# Side-chain substitutions in a minibinder directed at CsgC

The target is CsgC from Pseudomonadaceae, a protein associated with the assembly of curli fibres. The site is an exposed strand edge, rich in arginine, together with a neighbouring strand and adjoining loops.

Target sequence: MVLAALLASASLQLQPLGPGQADLRLCFEPASPAIRYELLVTAQGPAGQTRSRQRGIADRPCPVHNRLDLAPESQVKARLRWWVDGVEQEEVHTETSLQPRPL

Starting minibinder, 85 residues: GRRYFSFPFGQRFVFENLSPEQRRRVERAMRQFQRQLEGFEVYEAEAEQLSDNEILFRAIGRNENGEPPFELVVTLRLAPAAAAQ

Predicted structure:
Amino acid sequence: MVLAALLASASLQLQPLGPGQADLRLCFEPASPAIRYELLVTAQGPAGQTRSRQRGIADRPCPVHNRLDLAPESQVKARLRWWVDGVEQEEVHTETSLQPRPL
Amino acid sequence: GRRYFSFPFGQRFVFENLSPEQRRRVERAMRQFQRQLEGFEVYEAEAEQLSDNEILFRAIGRNENGEPPFELVVTLRLAPAAAAQ
């Protein structure tokens, strides 16, 4: 018995927007409550460190769409772990540096 | 009960022993935390100063389609005041 491959894809984007700002977006196609995710975001800079962990299901196409407003020149790393029907998929990683903010 | 509660994050909490730079950092993190919760029906949230240099924000909310619930945990570790800016 051959089951068609489970076709789900994840997109994790982290794009600088301006001084100290970036757009973080996590999207799944298709959206499905069978998709579970855990998004870990770490920001490190001269003012210190921020770590965040967000868990949920992909009950809509882009369950994470967040504008980051952090210390200028912070290094930001995002790691996605995700599951389809309890089967873990390959991790997704991305990172960027935030632009300086005028003082 | 079954009520969702609205929680104005950070607006009701006092953070002690922070420099002006550290306070600004905490305020940015609070605003970002609040923005990340938009679009979720949050029913539990807290902010807590764990130590002079550690702040925790945590929220639990409801996904439209049930379990597991949405969860966001943010830990902020502040640089010493002399190293800020």

The binder's fifth strand pairs with the target's Q49 to R55, while its first helix lies across the target's A47 to T50 and N66 to D69. All structures and effects on binding described here are computed from predicted interfaces, and none is measured. Each variant is built on, and compared with, the best design so far, called the template. Substituted positions always belong to the binder.

## 1. Positions 40, 63 and 71

After F to A at position 40, N to V at position 63 and E to R at position 71, the binder is predicted to hold the target far more loosely. No reliable pose emerges. In the template, F40 rests against target R60, N63 meets target I57, and E71 forms salt bridges with target R53 and R55. Charge repulsion at position 71 is a plausible cause, although it is not isolated.

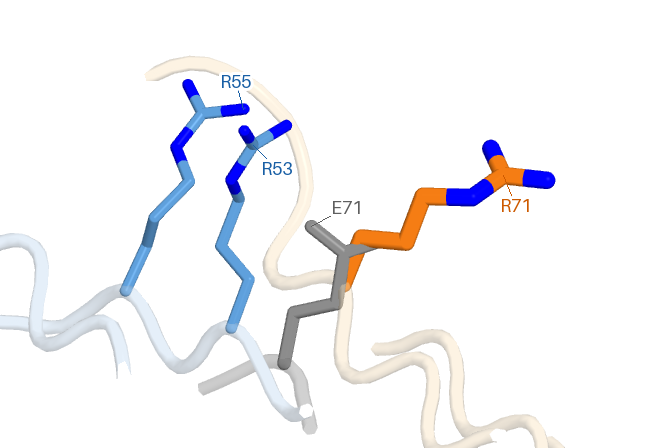
E to R at position 71 beside target R53 and R55, with the old side chain gray, the new one orange and target residues blue. Only one of the repeated predictions is pictured each time, with dashes for its possible hydrogen bonds; the discussion ignores those that don't recur across predictions.

## 2. Positions 28, 72, 75 and 76

With R to Q at position 28, L to N at 72, T to N at 75 and L to S at 76, predicted binding worsens greatly. Again the binder cannot be placed with confidence. Template R28 only grazes target D69 and L70, but L72 and L76 cover target Q54 and T50, and T75 pairs with the backbone of target R51. Small polar replacements may strip the strand of its packing surface.

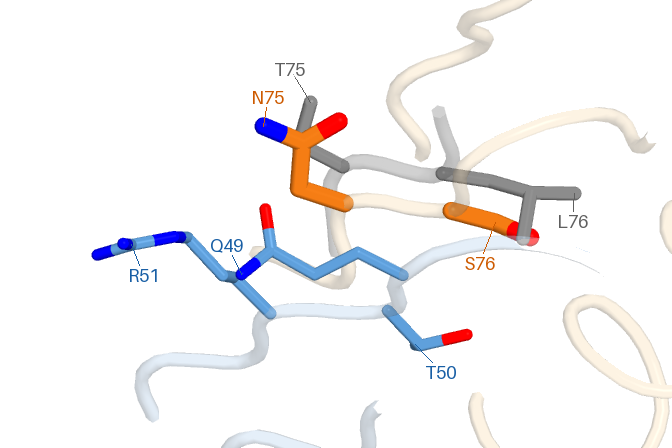
T to N at position 75 and L to S at 76, overlaid on the template's pose near target Q49, T50 and R51.

## 3. Position 31

The variant with R to E at position 31 is expected to keep roughly the template's affinity. Neither side chain on this helix position engages the target consistently, which probably explains why the charge reversal matters little. The starting design remains the template.

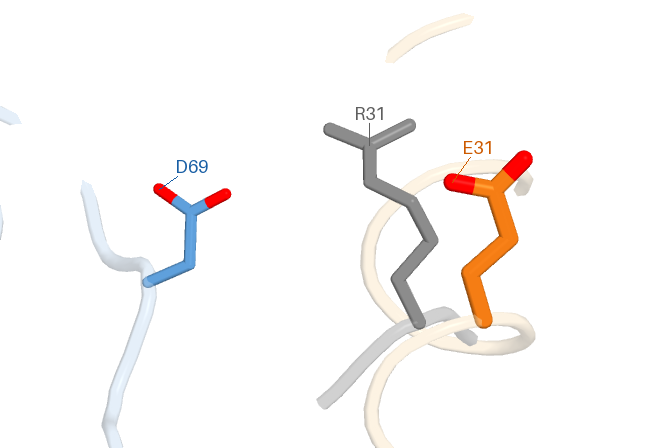
R to E at position 31, with target D69.

## 4. Position 79

After A to F at position 79, the modelled grip is about as tight as before. This loop residue keeps its backbone hydrogen bond to target A47, and the ring extends its contact to G48. The extra surface brings no evident benefit, and alanine stays.

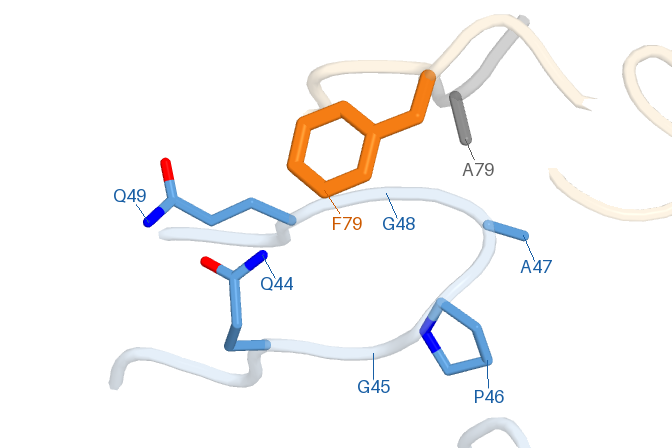
A to F at position 79 alongside target Q44 to Q49.

## 5. Position 77

With R to E at position 77, predicted binding improves. Both residues make the same backbone hydrogen bond to target Q49, so direct contacts do not explain the gain. An acid may simply suit the arginine-rich target strand better than another positive charge. This variant becomes the template.

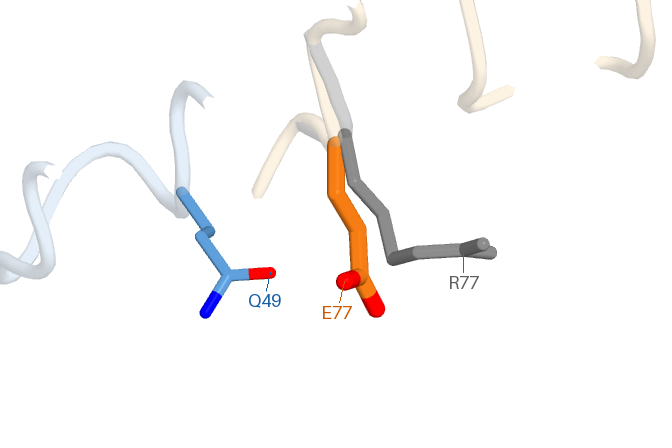
R to E at position 77 beside target Q49.

## 6. Positions 32, 40 and 78

The variant with Q to N at position 32, F to Y at 40 and L to F at 78 is expected to gain affinity. On the helix, the shorter N32 preserves contact with target L68 and the D69 backbone, and its own backbone now bonds to target N66. Y40 settles against target R60 and, with a hydroxyl available, bonds to the P63 backbone. F78 remains peripheral. The salt bridge to target D69 passes from binder R28 to R31 and R35. No substitution can be credited alone, and all three carry forward.

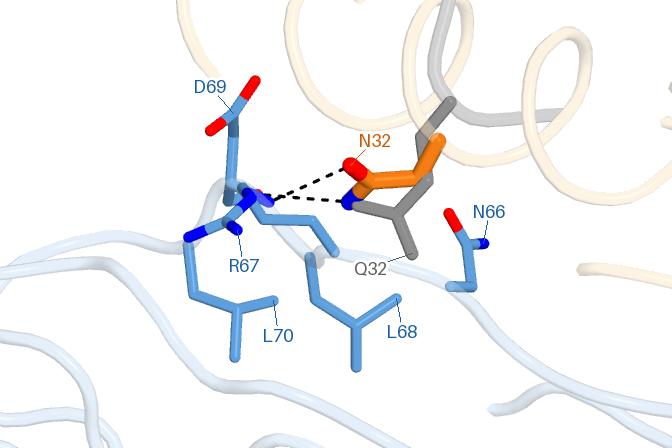
Q to N at position 32 near target N66 to L70.

## 7. Position 72

After L to Q at position 72, the binder is predicted to hold on more loosely. Glutamine still lies against target Q54, but binder R35, G39 and N63 lose interactions with target D69, R60 and D59, respectively, even as Y40 gains a bond to R60. A compact nonpolar side chain may seat the strand better, and leucine is retained.

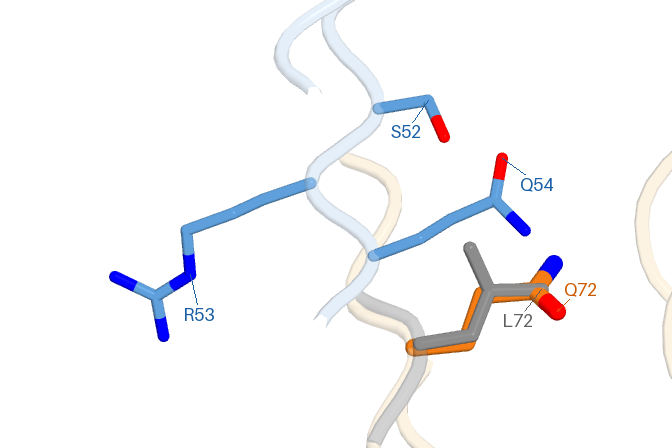
L to Q at position 72 beside target S52, R53 and Q54.

## 8. Positions 9, 21, 25 and 69

With F to N at position 9, E to A at 21, R to F at 25 and P to L at 69, computed binding improves. Position 9 is outside the interface, and A21 only brushes target A47. F25 trades arginine's hydrogen bonds for ring contact along target A47 to T50. L69, which has the backbone NH that proline lacks, extends strand pairing to target I57 and touches D59. Binder R28 regains its salt bridge to target D69 as R35 loses its own. Positions 25 and 69 are the likeliest contributors, and the whole set enters the template.

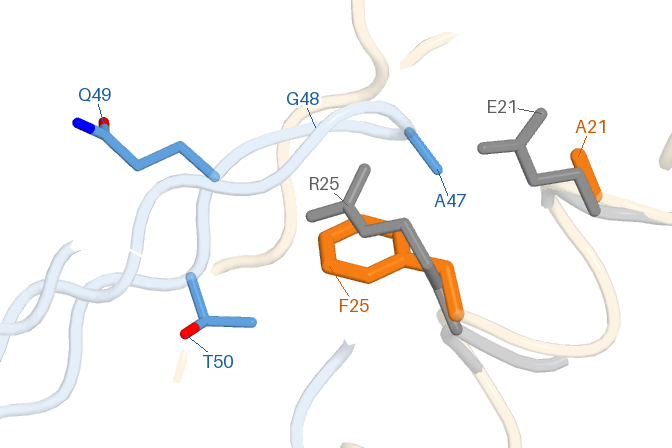
R to F at position 25 and E to A at 21, with target A47 to T50.

## 9. Positions 21, 32, 70 and 78

The variant with A to G at position 21, N to Y at 32, F to Y at 70 and F to A at 78 is expected to lose much of its affinity. Y32 touches target L68 but lacks asparagine's hydrogen bonds, the pose shifts, and binder R31 loses its salt bridge to target D69. Y70 still meets target Q54, while positions 21 and 78 contribute little contact. Bulk at position 32 may displace the helix, so the template stands.

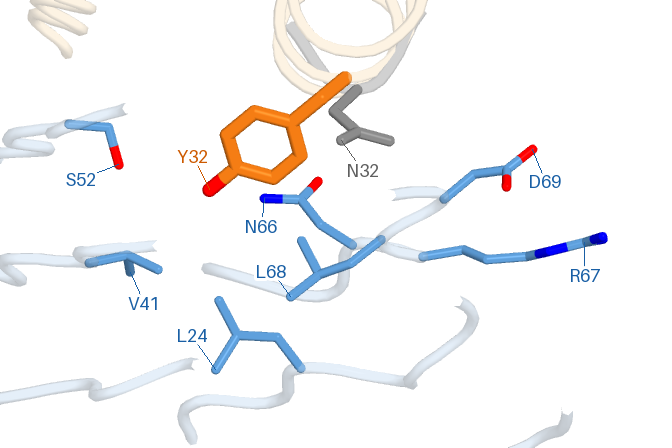
N to Y at position 32 among target L24, V41, S52 and N66 to D69.

## 10. Position 39

After G to D at position 39, the predicted hold is essentially unchanged. This helix residue bonds to target R60 through its backbone in both designs, and the acid adds no salt bridge. Glycine is kept.

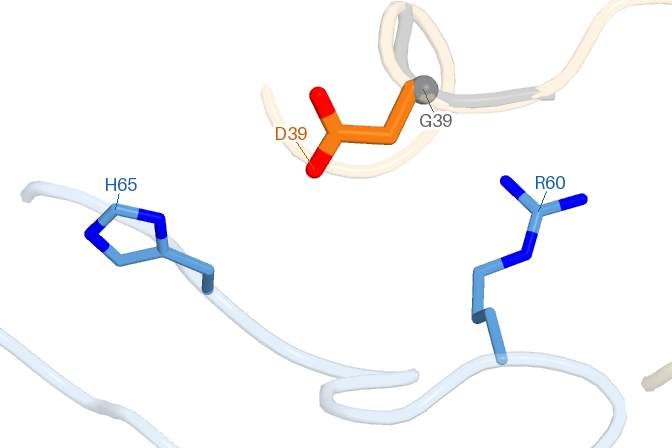
G to D at position 39 near target R60 and H65.

## 11. Positions 32, 69 and 78

With N to H at position 32, L to F at 69 and F to W at 78, modelled binding deteriorates sharply. Like tyrosine, H32 retains only target L68, and binder R35 loses its hold on target N66 and R67. F69 still pairs with target I57 but leaves D59, while W78 stays marginal. The variant is discarded, and the repeated pattern suggests that rings fit poorly at position 32.

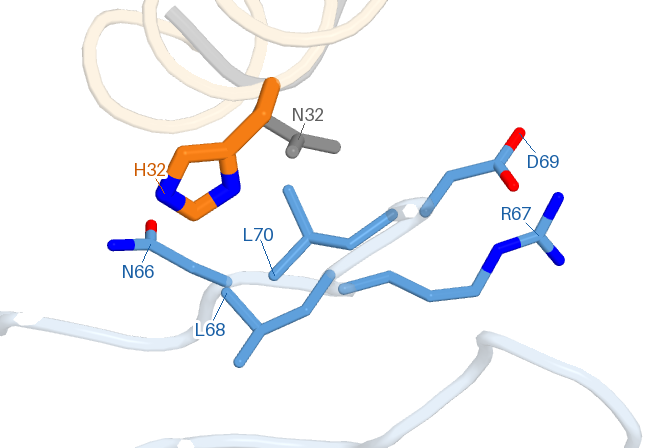
N to H at position 32 near target N66 to L70.

## 12. Positions 63, 74 and 78

The variant with N to D at position 63, V to T at 74 and F to L at 78 is expected to match the template, and is not adopted. Threonine, similar to valine in shape, replaces packing against target S52 with a hydrogen bond. Position 63 makes no lasting contact, and either residue at 78 merely skims target A47 and G48.

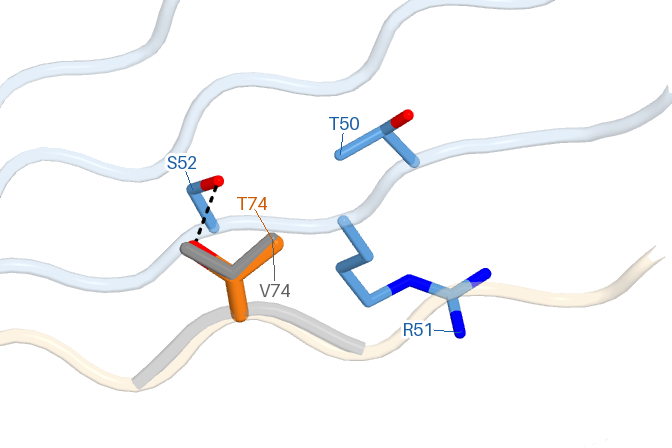
V to T at position 74 beside target T50, R51 and S52.

## 13. Positions 25, 28, 69 and 72

After F to R at position 25, R to K at 28, L to R at 69 and L to R at 72, the predicted grip loosens. R25 recovers its original hydrogen bonds. K28 keeps the salt bridge to target D69 but leaves L70 and A71 and approaches the positive R101. R69 bridges to target D59 yet sits near R60, and R72 bonds to target S52. Repulsion and lost packing seem to outweigh the new polar contacts, and the template is unchanged.

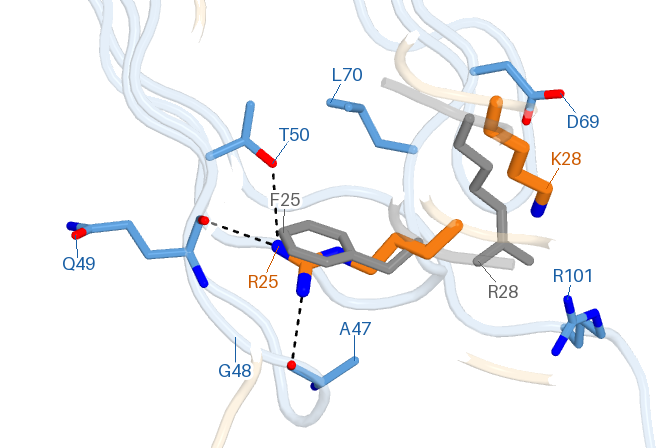
F to R at position 25 and R to K at 28, with target A47 to T50, D69, L70 and R101.

## 14. Positions 48, 56 and 63

With E to R at position 48, L to R at 56 and N to D at 63, predicted binding is steady. These residues, in the third and fourth strands and a loop, make no persistent target contact before or after. Charge appears to be tolerated here, and none of the substitutions is kept.

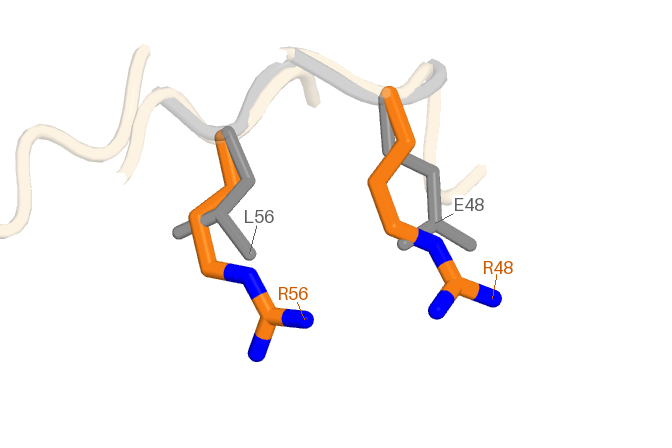
E to R at position 48 and L to R at 56, with no target residue close enough to draw.

## 15. Positions 25, 32, 39 and 74

The variant with F to R at position 25, N to Q at 32, G to N at 39 and V to E at 74 is expected to lose affinity heavily. R25 forms hydrogen bonds but loses the ring's packing. Q32 and N39 give up their bonds and only graze the target, binder R31 parts from target D69, and E74 sets a charge against the uncharged target T50 and S52. The helix appears less well seated, though the cause cannot be singled out, and the variant is set aside.

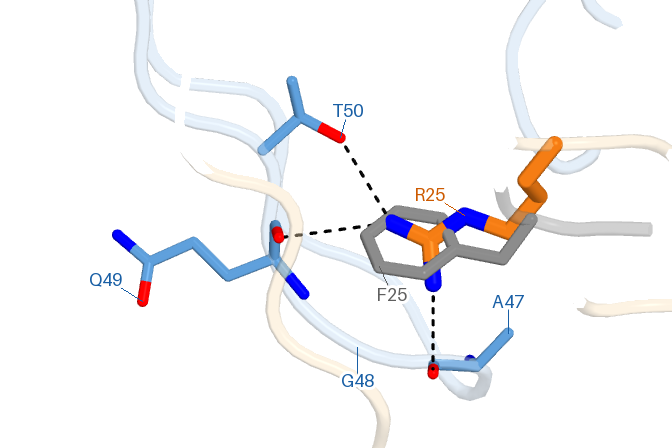
F to R at position 25 over target A47 to T50.

## 16. Positions 35, 40, 71 and 72

After R to M at position 35, Y to L at 40, E to Y at 71 and L to W at 72, the binder is predicted to hold on far more loosely. M35 loses target N66 and the bond to the R67 backbone, and L40 disengages from target R60 and P63. Y71 preserves strand pairing but forfeits the salt bridge to target R55. A new bond from W72 to target Q54 apparently cannot offset these losses, and the template is retained.

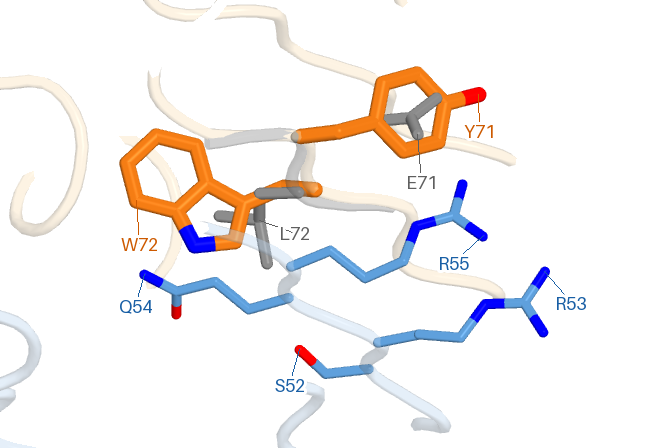
E to Y at position 71 and L to W at 72, beside target S52 to R55.

## The resulting design and what the site favors

Variant 8 is the best design overall, with a confidently modelled interface and predicted binding far better than that of the start. It combines the substitutions of variants 5, 6 and 8.

Final sequence: GRRYFSFPNGQRFVFENLSPAQRRFVERAMRNFQRQLEGYEVYEAEAEQLSDNEILFRAIGRNENGEPLFELVVTLEFAPAAAAQ

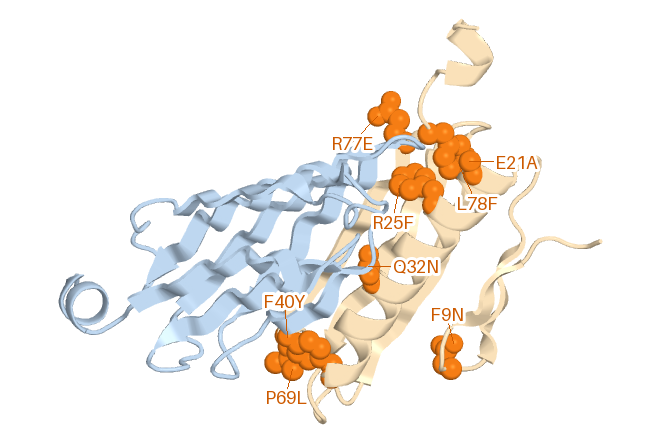
The final complex, with the target pale blue, the binder pale orange and side chains that differ from the start as orange spheres.

The predictions favor a strand that pairs with target A47 to I57 through the backbones of binder positions 69, 71, 73, 75, 77 and 79. They favor leucine over proline at 69, acids at 71 and 77 along the target's arginine-rich edge, and nonpolar packing at 70, 72 and 76. Position 74 accepts valine or threonine.

On the helix and the following loop, they favor F25 over target A47 to T50, a compact N32 near target N66 to D69, and Y40 at target R60 and P63. Arginines at 28, 31 and 35 complete the contact around target D69 and R67.

The features to avoid are rings at position 32, polar or bulky replacements at 72, loss of the acid at 71, and positive charges close to the target's arginines. Only the preferences for E77 and L72 are supported by single substitutions that change predicted binding, and the rest are inferred from combinations and modelled contacts.